Mutating a nanobody against a Brassica LOB domain protein

The target is a LOB domain-containing protein from Brassica, and the sequence used may be a single domain of it. The site is a largely helical surface where aromatic and aliphatic side chains lie among charged and polar ones. Structures and outcomes alike are computed in silico, not measured.

Target sequence: MEALGTDTKHGRCCVCMVKNKICTRKCEFAAYFPNEMQGDYEAGTKLFGTPNIIRMMKLAPHEQKHLLASSILKEGAAWIRGGYGVI

Starting nanobody: EVQLVESGGGLVQPGGSLRLSCAASGVNSEYSAMGWFRQAPGKGREFVATHAGKAFGGRTNYADSVKGRFTISRDNAGNSVYLQMNSLRAEDTAVYYCLFRPLLAYSAEPQPNYWGQGTQVTVSS

Backbone model:
């Protein structure tokens, strides 16, 4: 299903995009890393890597997953912009 | 309580080498960045190098001014970070500060930076 994997901004979350998998209604990452966050998610992978992001998200308590996702994206962006030079 | 202890500073001639060490205690360092910043008299604190930790592939960053001369490394436990400084120049003279930054958070707020008290490096003839 190449059209689902390559061109739909609404179909696959960032995690499923990287894994080249269909993003179903039951996807546990779609609410946290929706497709429109591709740029920020990519920065996050430069620091953490998708396997680590998945592990951290799965371990986090449900009520804290949005905060964790936000932190992952922010730390990745800081890393990309020259490590922590402006921290 | 986070505690950072730097060592290894001193006086060295241009072209010389020093190795800085920083030991962190009171932390779980598995999901943390550690690194070094420096401050010369009358100037702001300047980024030198960071190490993202083993859990994240040991990724490193360096300021352009030190690339190729300085190497950051971290022990296997991740509680200590080292800075090997080679080909030292007068402009490397500064107080060097150890950084510890937790990377895991359930917070919208920026992660805190924890700093050591610093170790003086002086490069002079």
């Amino acid at each position: 299903m190449e059209a689902l994997g390559t061109d739909t901004k609404h179909g696959r979350c960032c995690v499923c995009m990287v894994k080249n998998k269909i993003c179903t209604r039951k996807c546990e990452f779609a609410a946290y890393f929706p497709n429109e966050m591709q740029g920020d998610y990519e920065a996050g992978t430069k620091l953490f890597g998708t396997p680590n992001i998945i592990r951290m998200m799965k371990l986090a308590p449900h009520e804290q997953k949005h905060l964790l996702a936000s932190s992952i994206l922010k730390e990745g962006a800081a890393w990309i912009r020259g490590g922590y030079g402006v921290i | 309580e986070v505690q950072l202890v730097e060592s290894g500073g001193g006086l060295v001639q241009p072209g010389g080498s020093l190795r800085l060490s920083c030991a962190a205690s009171g932390v779980n360092s598995e999901y943390s960045a550690m690194g070094w910043f420096r401050q010369a008299p009358g100037k702001g604190r300047e980024f030198v190098a960071t190490h993202a930790g083993k859990a994240f592939g040991g990724r490193t960053n360096y300021a352009d001014s030190v690339k190729g001369r300085f190497t950051i490394s971290r022990d296997n436990a991740g509680n200590s970070v080292y800075l090997q400084m080679n080909s030292l120049r007068a402009e490397d003279t500064a107080v060097y500060y150890c950084l510890f930054r937790p990377l895991l958070a359930y917070s919208a707020e920026p992660q805190p930076n924890y700093w050591g008290q610093g170790t003086q490096v002086t490069v002079s003839s």

Numbering is sequential along each chain, with no antibody scheme, and residues belong to the nanobody unless labelled as the target's. Initially, CDR2 rests against target L47, F48, N52, M56 and W79, while CDR3 reaches from target Y84 and E75 across to target A60 and P61. Each trial mutates the incumbent, the best design so far, which stays in place unless outperformed.

1. A33G with N113M underperforms the starting design by a wide margin in silico. A33 in CDR1 lies against target Y84, and N113 in CDR3 grazes target I87. Glycine removes a methyl group and loosens the backbone, which may matter, but the variant has no reliable pose in which to check.

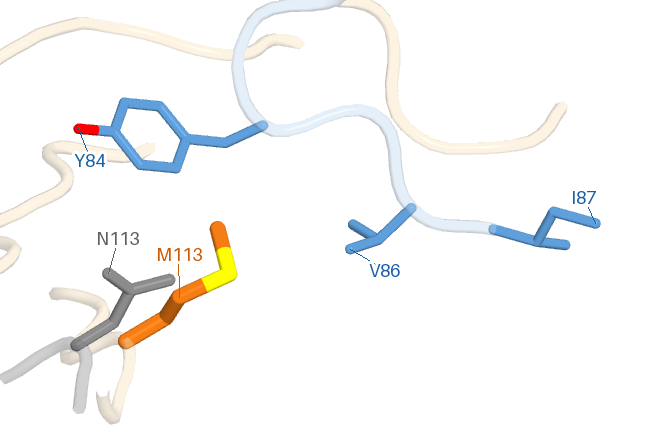
N113M near target Y84, V86 and I87, with the old side chain gray, the new one orange and target residues blue. In every panel, a dashed line is a polar contact in that particular model; the text counts only contacts that most of the models share.

2. Q111V with N113F sharply decreases predicted affinity. These polar CDR3 residues only brush target E75 and I87, respectively, and both become hydrophobic. No dependable complex emerges, and such faint original contacts do not explain the loss.

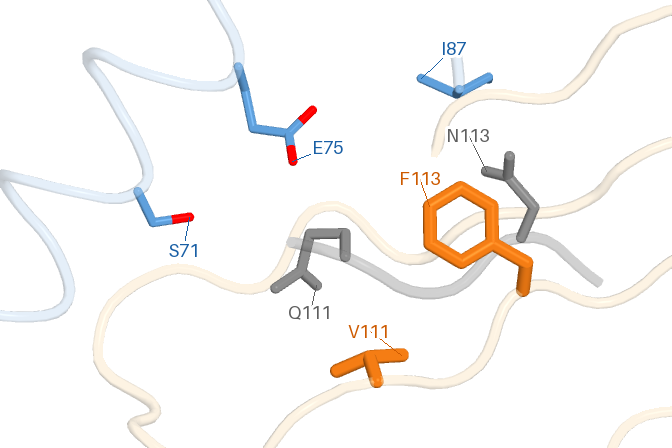
N113F and Q111V laid onto the earlier pose, near target S71, E75 and I87.

3. A33D, A55I and S107T together score far below the incumbent, with no trustworthy pose. Originally, the backbone of A55 in CDR2 hydrogen-bonds to target N52, and S107 in CDR3 skims target L67 and S71. Placing a charge at position 33, against the ring of target Y84, is one plausible cost.

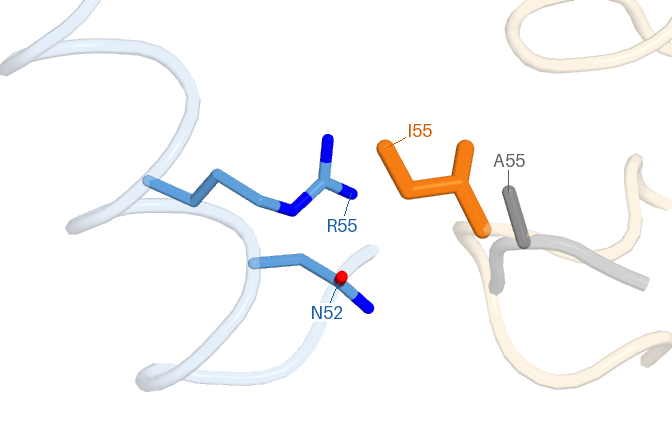
A55I laid onto the earlier pose, beside target N52 and R55.

4. T50N with R59Y is predicted to be severely damaging. In CDR2, T50 packs against target W79 and Y84, and R59 against target L47. Asparagine is more polar than threonine and tyrosine stiffer than arginine, so either could fit poorly, though the model cannot place this variant with confidence.

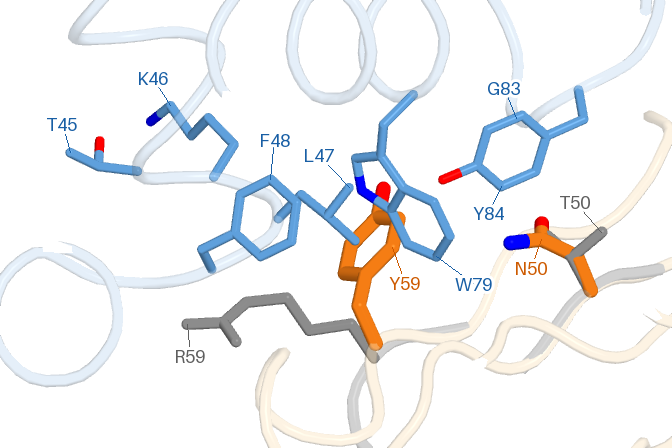
R59Y and T50N laid onto the earlier pose, near target K46, L47, W79 and Y84.

5. A52G with F56W is predicted to be tolerated, scoring level with the incumbent, and is not adopted. In CDR2, glycine reduces the packing of A52 on target W79 to light contact with it and target L47. Tryptophan meets target F48, N52 and M56 just as phenylalanine does, suggesting room for either ring.

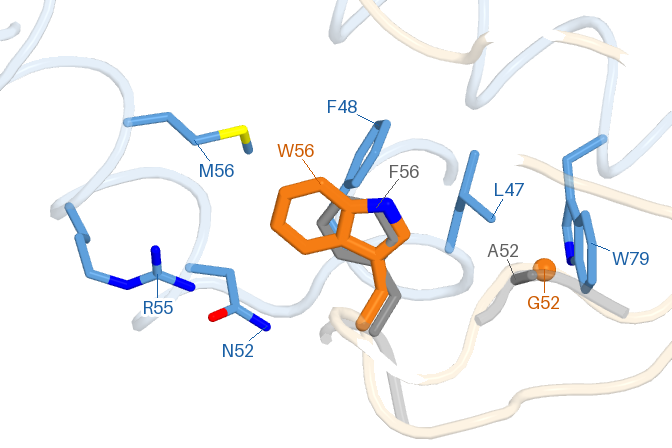
F56W and A52G among target L47, F48, N52, M56 and W79.

6. A52L with Q111K outperforms the starting design in silico and becomes the incumbent. Where alanine meets target W79, leucine covers target L47 and F48. A33 switches from target Y84 to W79, which framework residues F37 and F47 now also contact. R59 loses its packing on target L47, and N61 its hydrogen bond to the target W79 backbone. Since K111, like glutamine, hardly reaches target E75, better hydrophobic filling by leucine is the likelier cause, although it is not tested alone.

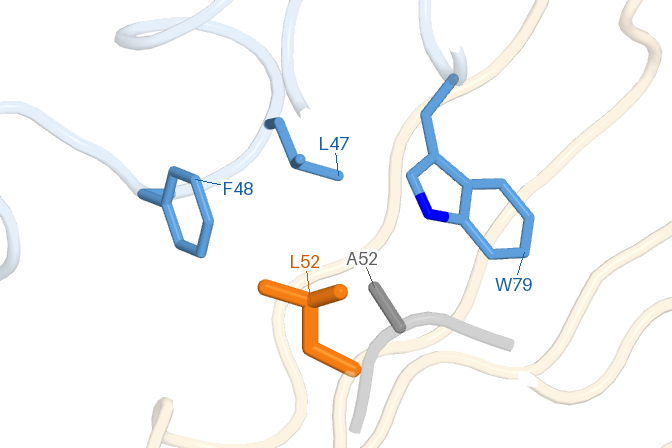
A52L beside target L47, F48 and W79.

7. L52F, F56L and L99A are together predicted to weaken binding greatly, and yield no credible pose. L52 covers target L47 and F48, F56 covers target F48 and M56, and L99 in CDR3 lies on target W79 and Y84. Enlarging the first while shrinking the others probably spoils the hydrophobic fit.

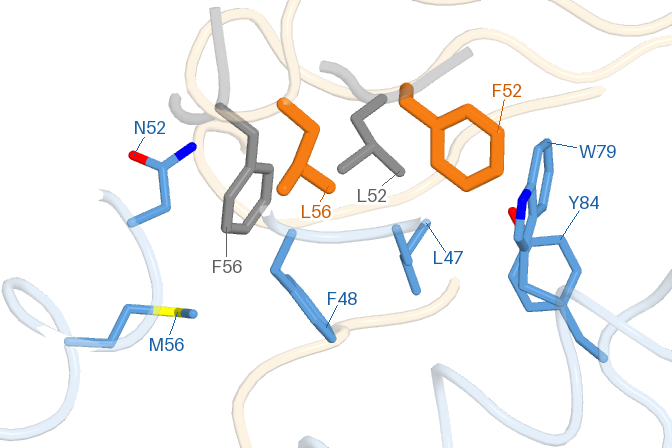
L52F and F56L near target L47, F48, N52 and M56.

8. With N28T, L104D and S107G, predicted affinity decreases steeply. Position 28 in CDR1 makes no lasting contact either way. In CDR3, the packing of L104 on target M56 and L68 gives way to a backbone hydrogen bond from D104 to target E75, and the G107 backbone bonds to target S71. The nanobody shifts, gaining contacts with target K46 and I80 but losing R59's bonds to the backbone of target K46 and L47. Removing a leucine that is engaged in this design may be the trigger.

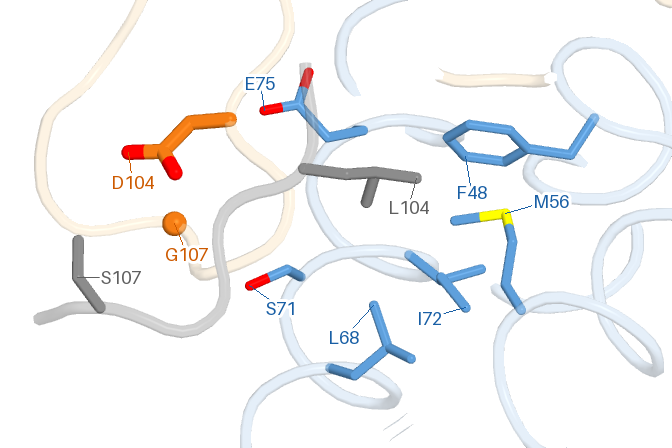
L104D and S107G near target M56, L68, S71 and E75.

9. F56Y, R59Y and R101E score well below the incumbent, a large loss. Y56 keeps the packing on target F48 and M56, but of R59's hydrogen bonds to the backbone of target T45, K46 and L47, tyrosine retains only the first. In CDR3, R101 forms a salt bridge with target E75 and a hydrogen bond to target Y84, whereas E101 puts like charges together. That repulsion probably contributes, and new hydrogen bonds in the shifted pose do not compensate.

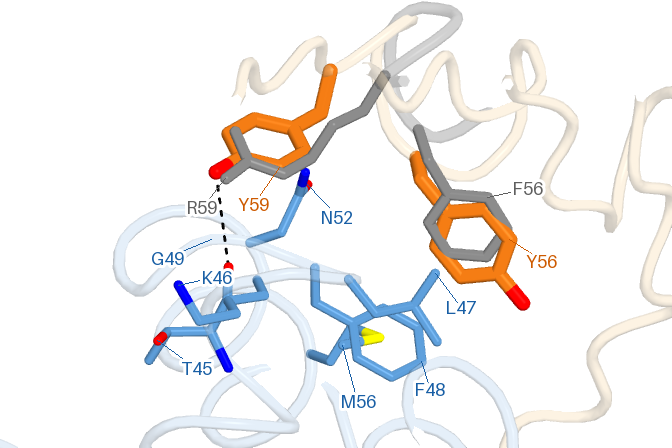
R59Y and F56Y near target T45, K46, L47, F48 and M56.

10. T50I, L104F and Y106A underperform in silico. I50 stays on target W79, and F104 extends leucine's contacts to target F48, S71 and I72. However, Y106 in CDR3 spans target A60, P61, Q64 and L68, while alanine merely grazes target Q64. The pose moves and A33 leaves target W79, so the added packing apparently fails to offset these losses.

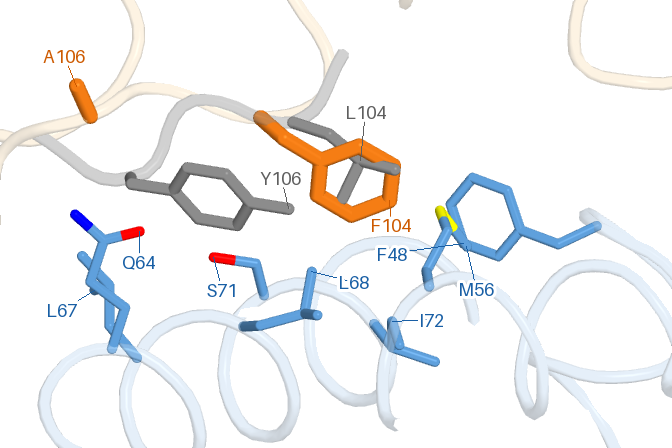
L104F and Y106A near target F48, M56, Q64, L68 and I72.

11. The CDR3 mutations R101Y, L103T and N113L are predicted to be highly damaging, leaving the pose unresolved. Tyrosine cannot reproduce R101's salt bridge to target E75, and threonine offers less hydrophobic surface than L103 presents to target F48 and E75. N113, now against target Y84, also changes, so the cost cannot be apportioned.

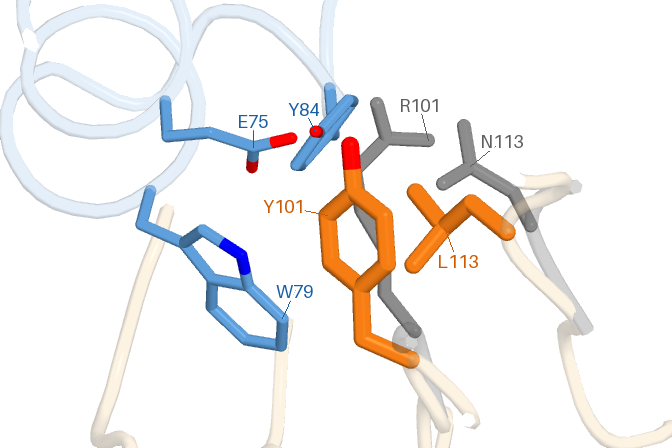
R101Y and N113L laid onto the earlier pose, near target E75, W79 and Y84.

12. L52P, R59F and N113I cause a large drop in predicted affinity, and no convincing complex forms. Phenylalanine lacks the donors with which R59 bonds to the backbone of target T45, K46 and L47. Proline may distort CDR2 where L52 covers target L47 and F48, while isoleucine alters the contact with target Y84.

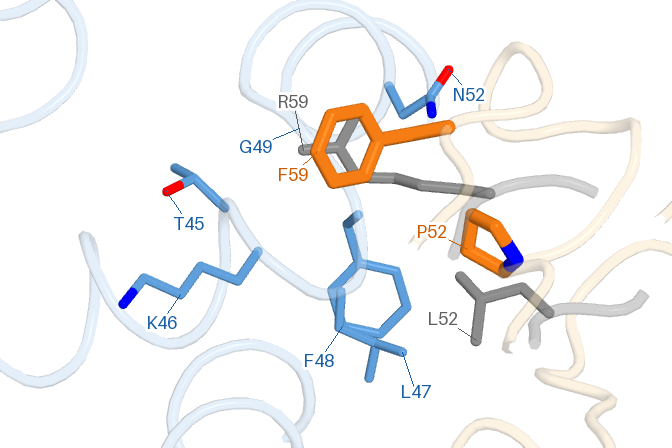
R59F and L52P near target T45, K46, L47 and F48.

13. T50S, L52I and L99K together score far below the incumbent. S50 only brushes target W79 and I87, and I52 scarcely reaches target L47. K99 abandons target W79 and Y84 to pack on target I87 and bond to its backbone. As the nanobody moves, A33, F37 and F47 all lose target W79, suggesting that this ring needs its hydrophobic cover.

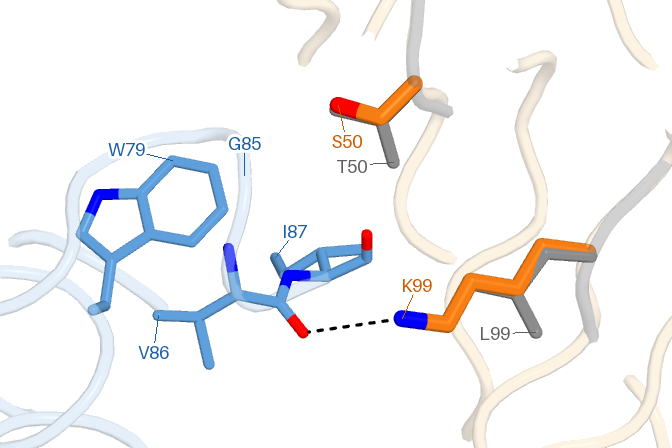
L99K and T50S near target W79, G85, V86 and I87, with the old binder laid onto the new pose.

14. L99M with S107M is predicted to weaken binding. M107 gains packing on target L68, but M99 has no stable contact where leucine meets target W79 and Y84. A33 and F37 also leave target W79, and Y106 leaves target A60. Position 99 may require leucine's branched shape as well as its hydrophobicity.

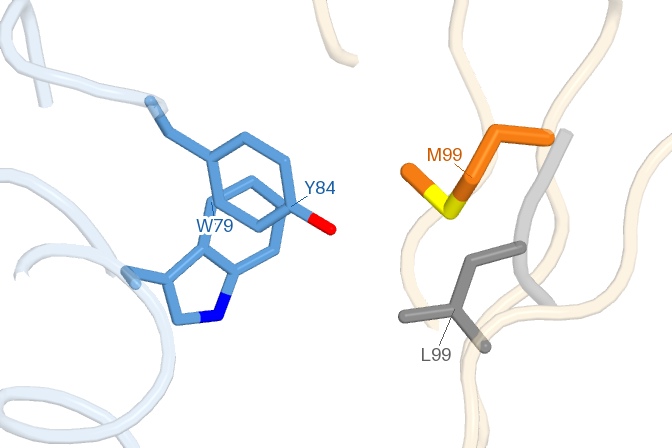
L99M beside target W79 and Y84.

15. A33P with L52F underperforms heavily in silico, without a reliable pose. Proline constrains the backbone where A33 meets target W79, and phenylalanine may crowd target L47 and F48, which leucine fits. Either could be responsible.

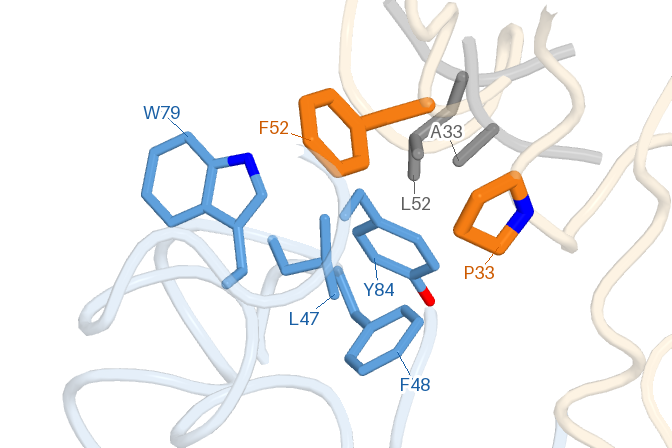
L52F and A33P near target L47, F48, W79 and Y84.

16. G35L, L52F and L104G greatly decrease predicted affinity and leave the placement uncertain. Leucine adds bulk in CDR1 where G35 skims target W79, and glycine removes L104's contact with target M56 and L68. L52F recurs in poorly scoring variants, but always with other mutations, so its role remains an inference.

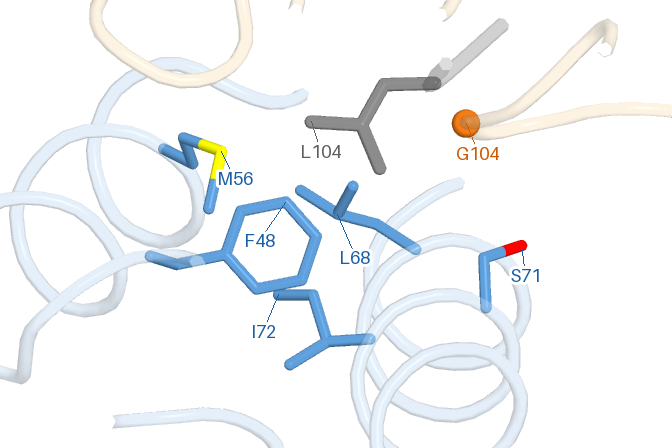
L104G near target F48, M56, L68, S71 and I72.

17. P102R, A105F and Y106L, all in CDR3, are predicted to be advantageous and are carried forward. Position 102 has no persistent contact before or after. F105 reaches target S71, where alanine made no steady contact. L106 covers less than tyrosine, packing on target Q64 and bonding to it through its own backbone. F56 gains target N52, while L104 leaves target M56. The loop may settle more favorably, but these contacts do not clearly explain the gain.

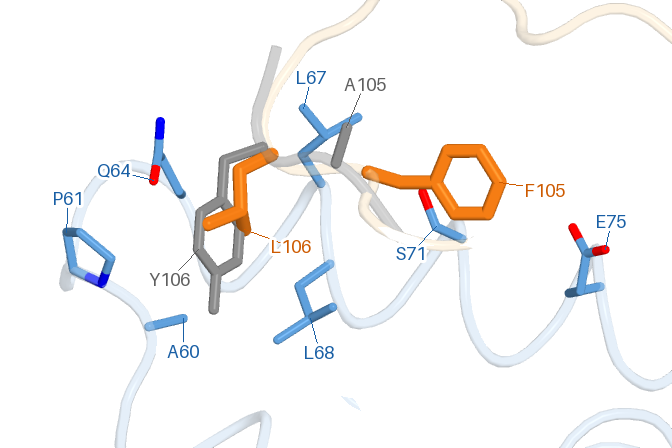
Y106L and A105F near target A60, P61, Q64, L68 and S71.

18. A55V, L104D and S107G score above the incumbent and replace it. Whereas A55 grazes target N52, V55 forms a backbone hydrogen bond to target R55. Neither D104 nor G107 holds a contact, yet F105 gains target I72 and L106 gains target L67 and L68, while R101 loses packing on target E75 but keeps its salt bridge. L104D and S107G also feature in trial 8. Here L104 is already disengaged, so replacing it plausibly costs little.

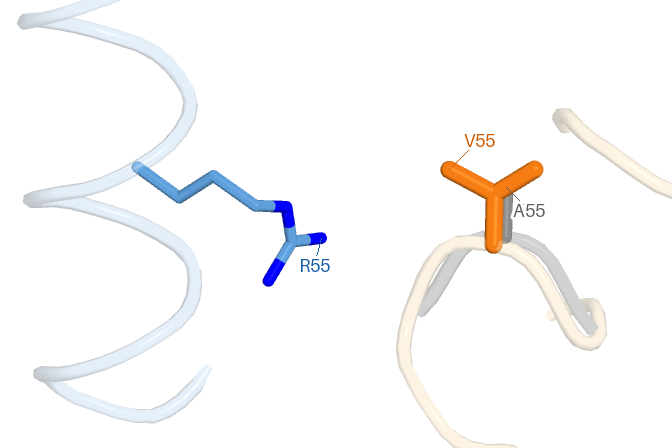
A55V beside target R55.

19. F56G with R101G is predicted to weaken binding drastically, and no dependable pose remains. The mutations strip the ring lying on target F48, N52 and M56, and the arginine that pairs with target E75 and packs on target W79 and Y84. Their combined loss probably leaves both patches unsupported.

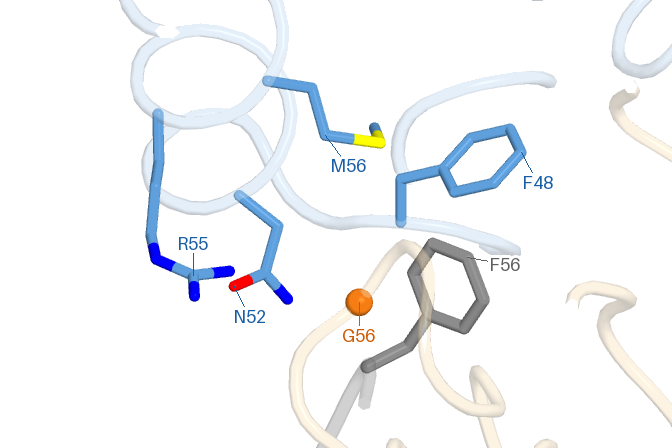
F56G near target F48, N52, R55 and M56.

The best design is that of trial 18, which carries A52L, A55V, P102R, L104D, A105F, Y106L, S107G and Q111K. It scores far above the starting design, and its interface is predicted with confidence.

Final sequence: EVQLVESGGGLVQPGGSLRLSCAASGVNSEYSAMGWFRQAPGKGREFVATHLGKVFGGRTNYADSVKGRFTISRDNAGNSVYLQMNSLRAEDTAVYYCLFRRLDFLGAEPKPNYWGQGTQVTVSS

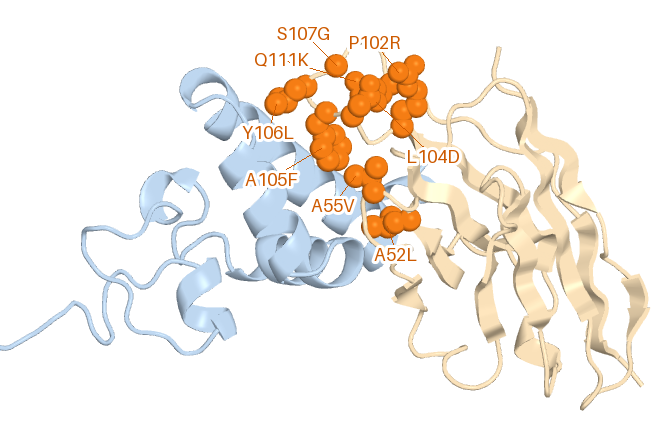
The whole final complex, with the target pale blue, the binder pale orange and side chains that differ from the start as orange spheres.

Because mutations are tested in groups, individual preferences are inferred. The predictions favor close hydrophobic cover of target W79 and Y84, supplied by small A33 and T50, branched L99, and framework aromatics F37, F47 and W115. Around target L47, F48 and M56, they favor leucine at 52 and an aromatic ring at 56. In CDR3, L103, F105 and L106 provide hydrophobic packing from target F48 and E75 to target L67 and L68. Arginine suits both main polar anchors, with R59 bonding to the backbone of target T45 to L47, and R101 pairing with target E75.

The predictions disfavor negative charge facing target E75, charged residues against target W79 and Y84, rings at 52 or 59, and glycine in place of the large anchoring side chains. Aspartate at 104 appears acceptable once that position has left the interface and neighboring residues take up the packing.